# Changing a minibinder against heme oxygenase

Target, heme oxygenase from Sphingopyxis: MTIASFRTALRAHTSDRHARLDSAVGLFDTAEQYGAYLDASYRFRKATEWALRDFAGWSVAPLAGLIGDDLADLGRGVPAATGLPPPPDDAFALGMAYVLEGSALGARLLERRAAGLGFDERHGARHLAAQISDKRRWPDFLARLEAVQPGARDDVIAGAASTFDFALDIYAGEPA

Starting minibinder, 63 residues: VDYKKLSFMQFVQELYYELFLLDENGDTDKMIELYKKRYKIYGDDPRYREFFEVLKEDFGIDF

The two are predicted to dock like this:
């Protein structure tokens, strides 16, 4: 029958933030730029994965530790990560997970670029390899998203928007 | 869905999902048709072309 209407609405409500984040993350062409990407990605994933640690509705891919290992491979220290408060409810948490899980397909392109720099699942790009390892994660997440009751949809949108804003603060280089 | 209004990463997310659903349902002819239709429009941009290479790999699309 049809593509799910809530995922279309969620995408529309977050579209401007998503476009801004695409620009802020950019693409890397050098090992130094890749290191900066890893630093920002560690700060983002460490905070968001910790905030979601008690959320039973969806297990986000655990990337922060792998990013830490990748930083070590590049001879970089692990950056300090700003904490996030726990989500106020499960709908907000699912919105946070939307942002995290939605990044997986972009990671396939980033993995190809990292490989061009000599980084792979054994050295420097473990987190990207892990992120792209299961092509069912994103479709399965979207199916979970469609089970959200209409009355909770605004809270899902709020969680996604808040998480995009946090990512923008990190990837756009905004100081604390 | 108006693909022209999507950011690059939203384009990636949406097209992958549509192809996945067609593949899951066994609608291989429709999946290949959708791939070709979008490639014809976007495949001249190197960034989009790179993603279409990913799609060929993930969905086993041979031409």
């Amino acid at each position: 029958m049809t593509i799910a209407s809530f995922r279309t609405a969620l995408r529309a409500h977050t579209s401007d933030r998503h476009a801004r984040l695409d620009s802020a993350v950019g693409l890397f062409d050098t090992a130094e730029q890749y290191g900066a990407y890893l630093d920002a990605s560690y700060r983002f994933r460490k905070a968001t994965e910790w905030a979601l640690r008690d959320f039973a509705g969806w297990s986000v891919a655990p990337l922060a530790g792998l990013i830490g290992d990748d930083l070590a491979d590049l001879g970089r220290g692990v950056p300090a990560a700003t904490g996030l408060p726990p989500p106020p409810d499960d709908a907000f948490a699912l919105g946070m997970a939307y942002v995290l899980e939605g990044s997986a397909l972009g990671a396939r392109l980033l993995e190809r670029r990292a490989a061009g720099l000599g980084f792979d699942e054994r050295h420097g790009a473990r987190h990207l390899a892990a992120q792209i390892s299961d092509k069912r994660r994103w479709p399965d997440f979207l199916a979970r998203l469609e089970a959200v009751q209409p009355g909770a949809r605004d809270d899902v949108i709020a969680g996604a928007a808040s998480t995009f804003d946090f990512a923008l603060d990190i990837y756009a280089g905004e100081p604390a | 869905v108006d693909y022209k209004k999507l950011s690059f990463m939203q384009f990636v997310q949406e097209l992958y999902y549509e192809l996945f659903l067609l593949d899951e349902n066994g609608d291989t002819d429709k999946m290949i048709e959708l791939y070709k239709k979008r490639y014809k429009i976007y495949g001249d941009d190197p960034r989009y072309r790179e993603f279409f290479e990913v799609l060929k790999e993930d969905f086993g699309i041979d031409f």

The site is mostly helical. It combines positively charged target residues (Arg7, Arg11, Arg108, Arg112, Lys135, Arg136) with nonpolar ones (Leu105, Leu109, Trp138, Pro139, Leu142), and the binder faces it with helices 1 and 3. All structures and effects on binding are computed, not measured, and reflect how a predictive model judges the interface.

Each variant is made from, and compared with, the best design so far, called the parent.

## 1. What does Q10N/Q13Y do in helix 1?

Result: The variant is a poorer predicted binder. In the parent, Gln10 hydrogen-bonds to target Ser15, and Gln13 to the backbone of target Gly102. Asparagine shortens one side chain and tyrosine enlarges the other, so either could spoil the fit, but the variant cannot be placed reliably.

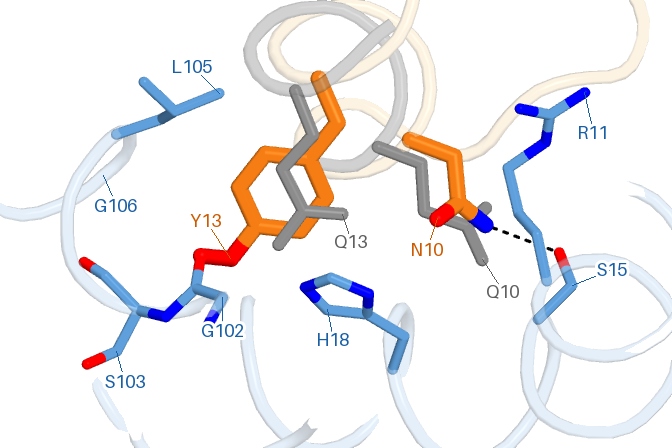
Q10N/Q13Y near target Arg11, Ser15, His18 and Gly102, with old side chains gray, new ones orange and target residues blue. These views use one predicted model apiece and draw its polar contacts as dashes; some don't hold up in repeat predictions, and the text doesn't count them.

## 2. How does V12D/D58S fare?

Result: The pair is predicted to be damaging, and its docking is uncertain. Binder Val12 normally rests on target Leu105, while Asp58 in helix 3 forms a salt bridge with target Arg108. A charge beside leucine and the loss of an ion pair are both plausible costs.

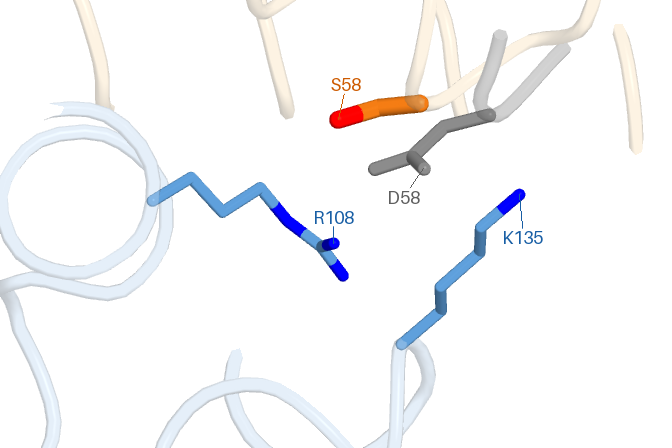
D58S beside target Arg108 and Lys135.

## 3. What follows from S7P/Q10E?

Result: The changes are predicted to be tolerated, ranking about level with the parent, which stays. In the loop before helix 1, proline lacks the hydroxyl with which Ser7 can bond to target Asp22, and it only grazes the surface. Binder Glu10 keeps the hydrogen bond to target Ser15.

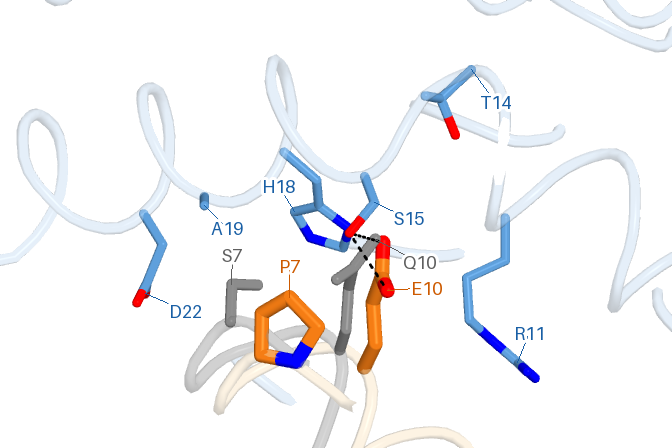
S7P/Q10E with target Arg11, Ser15, Ala19 and Asp22.

## 4. How does F20Q/E50D compare with the parent?

Result: Predicted binding is about the same, and neither change is kept. Binder position 20 trades packing against target Arg136 and Pro139 for a hydrogen bond to the backbone of target Lys135, which may compensate. In helix 3, the shorter Asp50 hardly reaches target Leu109, where Glu50 rests in the parent.

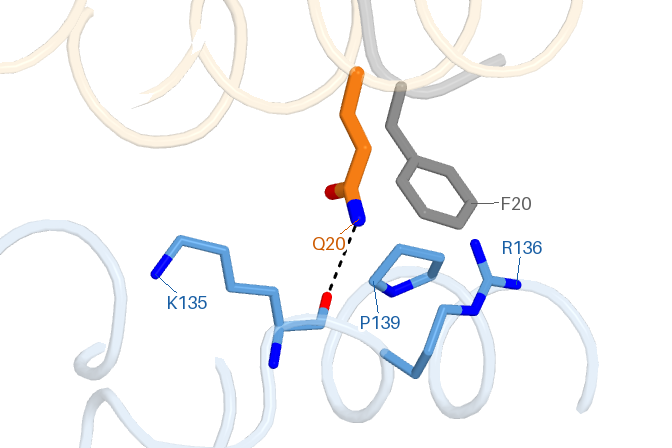
F20Q beside target Lys135, Arg136 and Pro139.

## 5. What happens with V12Y/Y16D?

Result: The calculation strongly disfavors this variant and gives it no dependable placement. Binder Val12 and Tyr16, a helical turn apart, both cover target Leu105. Crowding the first position or replacing the second's ring with a small acid could disrupt that nonpolar patch.

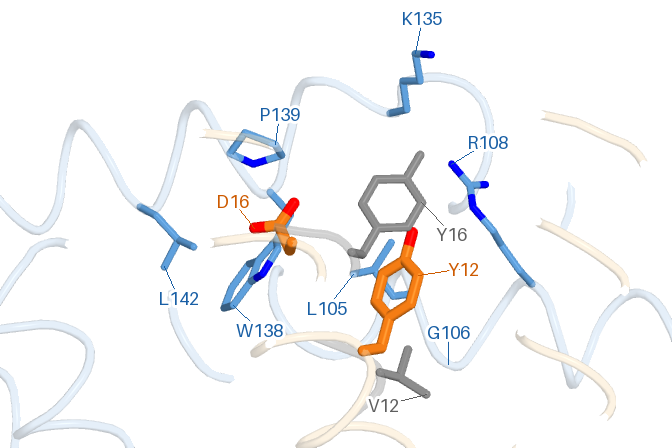
V12Y/Y16D laid onto the parent's pose, near target Leu105, Arg108 and Lys135.

## 6. What is the effect of E18D/F20L?

Result: The calculation finds little difference, so the parent stays. Binder position 18 has no consistent target contact with either acid. Leu20 keeps phenylalanine's contact with target Pro139 and leans on target Lys135 instead of Arg136, suggesting that a ring is not essential here.

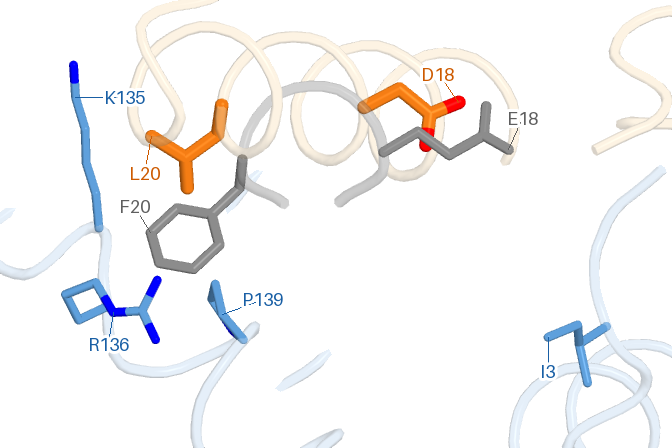
E18D/F20L with target Ile3, Lys135, Arg136 and Pro139.

## 7. Where does L6N/E14Q rank?

Result: This variant is expected to be a weaker binder, and its orientation is unresolved. In the parent, loop residue Leu6 only brushes target Arg11, whereas Glu14 forms salt bridges with target Arg7 and Arg11. Neutralizing Glu14 seems the likelier cost, though neither change is tested alone.

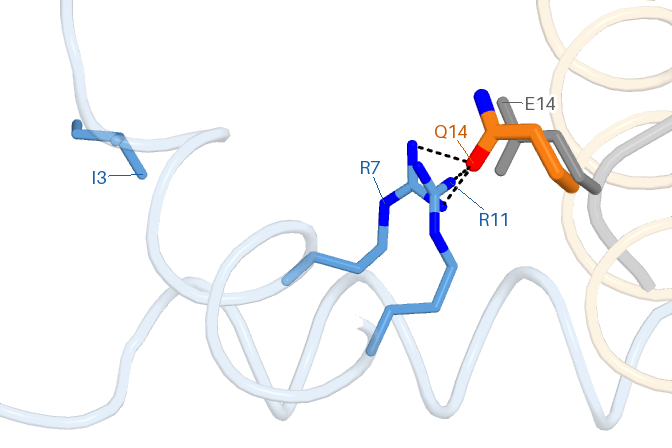
E14Q near target Ile3, Arg7 and Arg11.

## 8. What does V12L/E57D do?

Result: The pair is predicted to be advantageous, and the variant becomes the parent. Leu12 preserves valine's contact with target Leu105 while offering more nonpolar surface. In helix 3, Asp57 forms a salt bridge with target Arg112, where Glu57 has no stable partner. Binder Tyr16 also gains packing against target Arg108. Either change could supply the benefit.

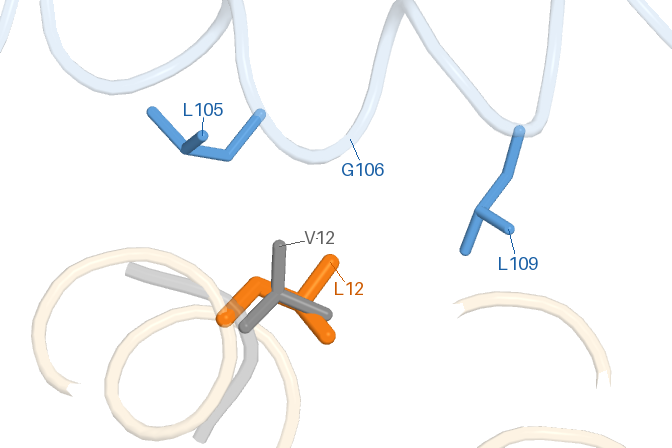
V12L beside target Leu105, Gly106 and Leu109.

## 9. How does F8M/Q10W fare in helix 1?

Result: The variant is a much poorer predicted binder. Met8 loses the contact Phe8 makes with target Leu109. Trp10 reaches target Tyr98 and bonds to target His18, but gives up glutamine's hydrogen bonds to target Ser15 and the Arg11 backbone. Binder Tyr16 also leaves target Leu105. The new contacts apparently fail to offset these losses.

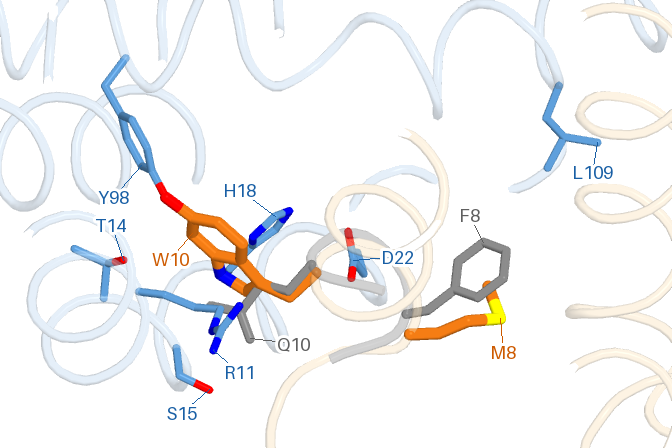
F8M/Q10W with target Arg11, Ser15, His18, Tyr98 and Leu109.

## 10. What happens with Y16M?

Result: This single change is predicted to be severely damaging. Binder Tyr16 lies against target Leu105, Arg108 and Lys135 and hydrogen-bonds to that arginine. Methionine retains only the leucine contact. Nonpolar character alone seems insufficient: tyrosine supplies both a broad ring and a polar tip.

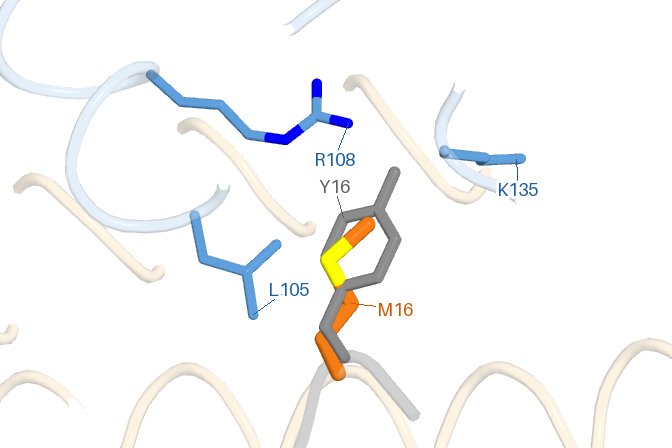
Y16M among target Leu105, Arg108 and Lys135.

## 11. What follows from E14R/F20I?

Result: A far weaker binder is expected, with no trustworthy bound arrangement. Arginine at binder position 14 puts positive charge where glutamate pairs with target Arg7 and Arg11, so repulsion is a likely cause. Isoleucine may also fit less well than Phe20 against target Lys135, Arg136 and Pro139.

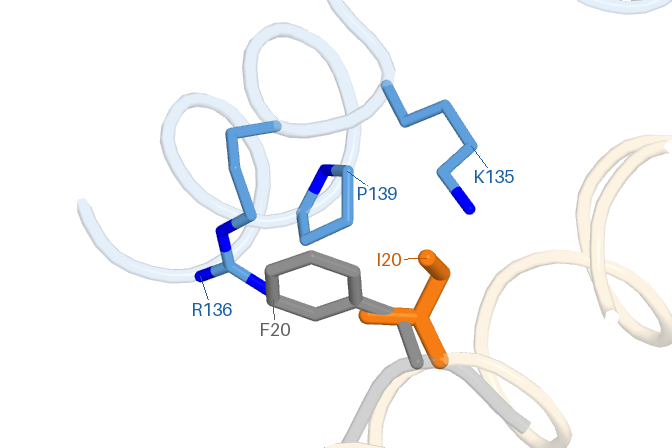
F20I beside target Lys135, Arg136 and Pro139.

## 12. What is the effect of D58E in helix 3?

Result: The calculation strongly favors this change, which is carried forward. Like aspartate, Glu58 forms a salt bridge with target Arg108 and a backbone hydrogen bond with target Lys135, but it also packs against the arginine. Binder Phe59 now meets target Lys135, although Gln10 loses its bond to target Ser15. The extra methylene probably lets the same charge sit more comfortably.

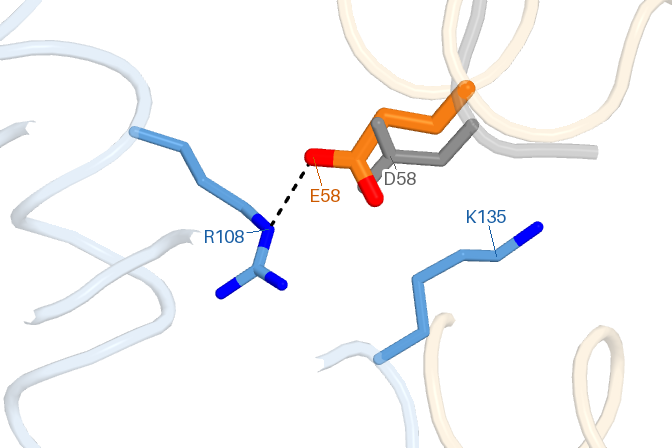
D58E beside target Arg108 and Lys135.

## 13. How does S7L/F59E compare with the parent?

Result: The pair is predicted to be highly damaging. The parent's Ser7 touches target Ala19, and its Phe59 rests on target Lys135. Leucine may crowd the loop, and glutamate removes a ring that can cover lysine's hydrocarbon stem. Without a reliable model of the complex, the cause stays open.

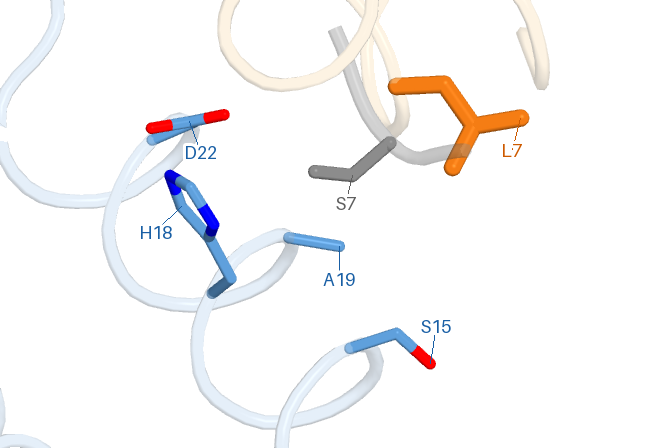
S7L near target Ser15, His18, Ala19 and Asp22.

## 14. Where does Q10E/V54I rank?

Result: The variant is a better predicted binder and becomes the parent. Ile54 adds target Leu109 to valine's contacts with target Arg108 and Arg112. Glu10 gains a hydrogen bond to target Ser15 and stays against target Arg11, though it loses the bond to that residue's backbone and the packing on target His18. Q10E brings no net gain alongside S7P in variant 3, which hints at a role for Ile54 without isolating it.

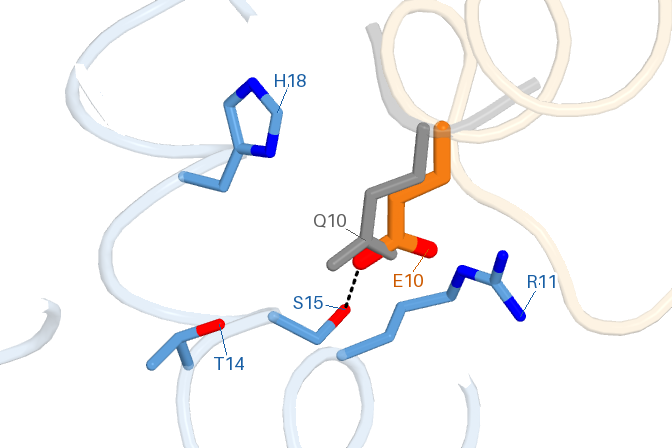
Q10E with target Arg11, Thr14, Ser15 and His18.

## 15. What does Q13W do in helix 1?

Result: The change is heavily disfavored by the calculation. Trp13 keeps glutamine's bond to the target Gly102 backbone and its packing on target Leu105 and Trp138, but loses a backbone hydrogen bond with the latter. Farther away, binder Glu50 loses its salt bridge with target Arg112, and Glu58 its packing on target Arg108. The large ring may shift how the binder sits.

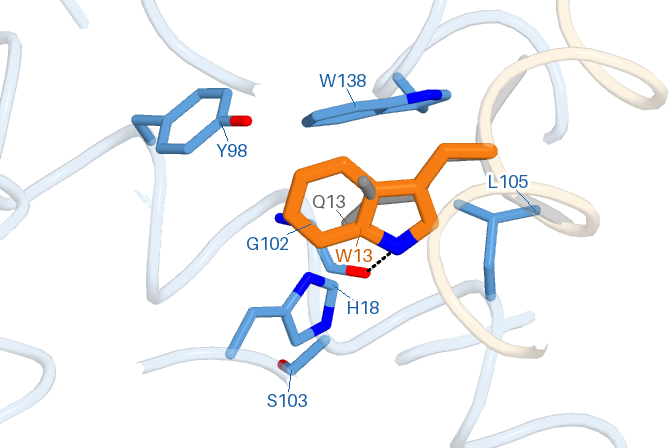
Q13W among target His18, Tyr98, Gly102, Leu105 and Trp138.

## 16. How does Y17R fare?

Result: The variant is expected to bind more weakly. Binder Tyr17 lies against target Arg7, Pro139 and Leu142. Arginine keeps only the leucine contact and brings its positive charge close to target Arg7, so lost packing and repulsion probably both contribute.

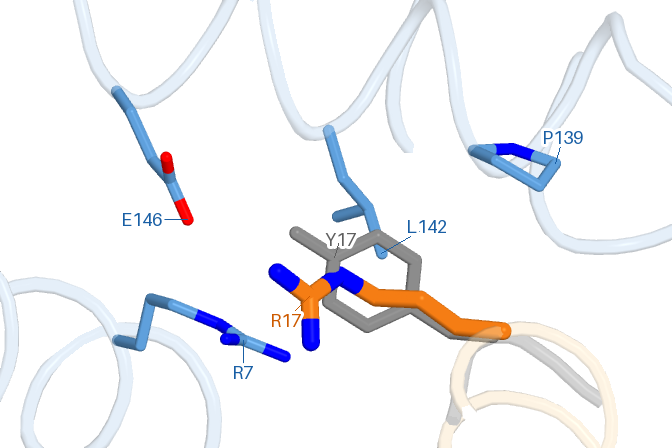
Y17R near target Arg7, Pro139 and Leu142.

## The final design and what this target wants

The best design is variant 14, which carries Q10E/V12L/V54I/E57D/D58E and is a far better predicted binder than the start: VDYKKLSFMEFLQELYYELFLLDENGDTDKMIELYKKRYKIYGDDPRYREFFEILKDEFGIDF

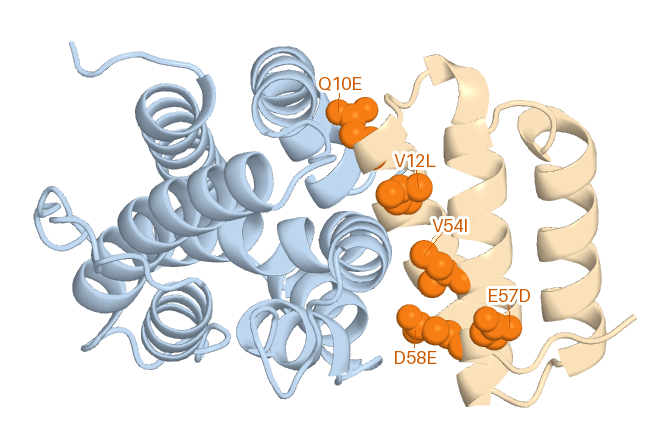
The whole final complex, with the target pale blue, the binder pale orange and side chains that differ from the start as orange spheres.

The predictions favor acidic side chains facing the target's arginines. Binder Glu14 pairs with target Arg7 and Arg11, and Glu58 with target Arg108, where glutamate ranks far above aspartate. In the final model, target Arg112 pairs with binder Glu50 and Glu53, so the Asp57 bridge seen earlier may not be a lasting feature.

They also favor close packing on the nonpolar patches, with binder Leu12 on target Leu105 and binder Phe8 and Ile54 on target Leu109. Single changes support keeping binder Tyr16 for its ring and hydroxyl, Tyr17 for its broad uncharged surface, and Gln13 as a slimmer polar residue. Binder position 20 appears more forgiving, accepting glutamine or leucine in paired changes.

The calculation disfavors variants that put positive charge near target Arg7, acids against target Leu105, or bulky rings at binder positions 10 and 13, though several of these lessons rest on paired changes. The favored changes are modest adjustments of length or charge that leave the aromatic contacts in place.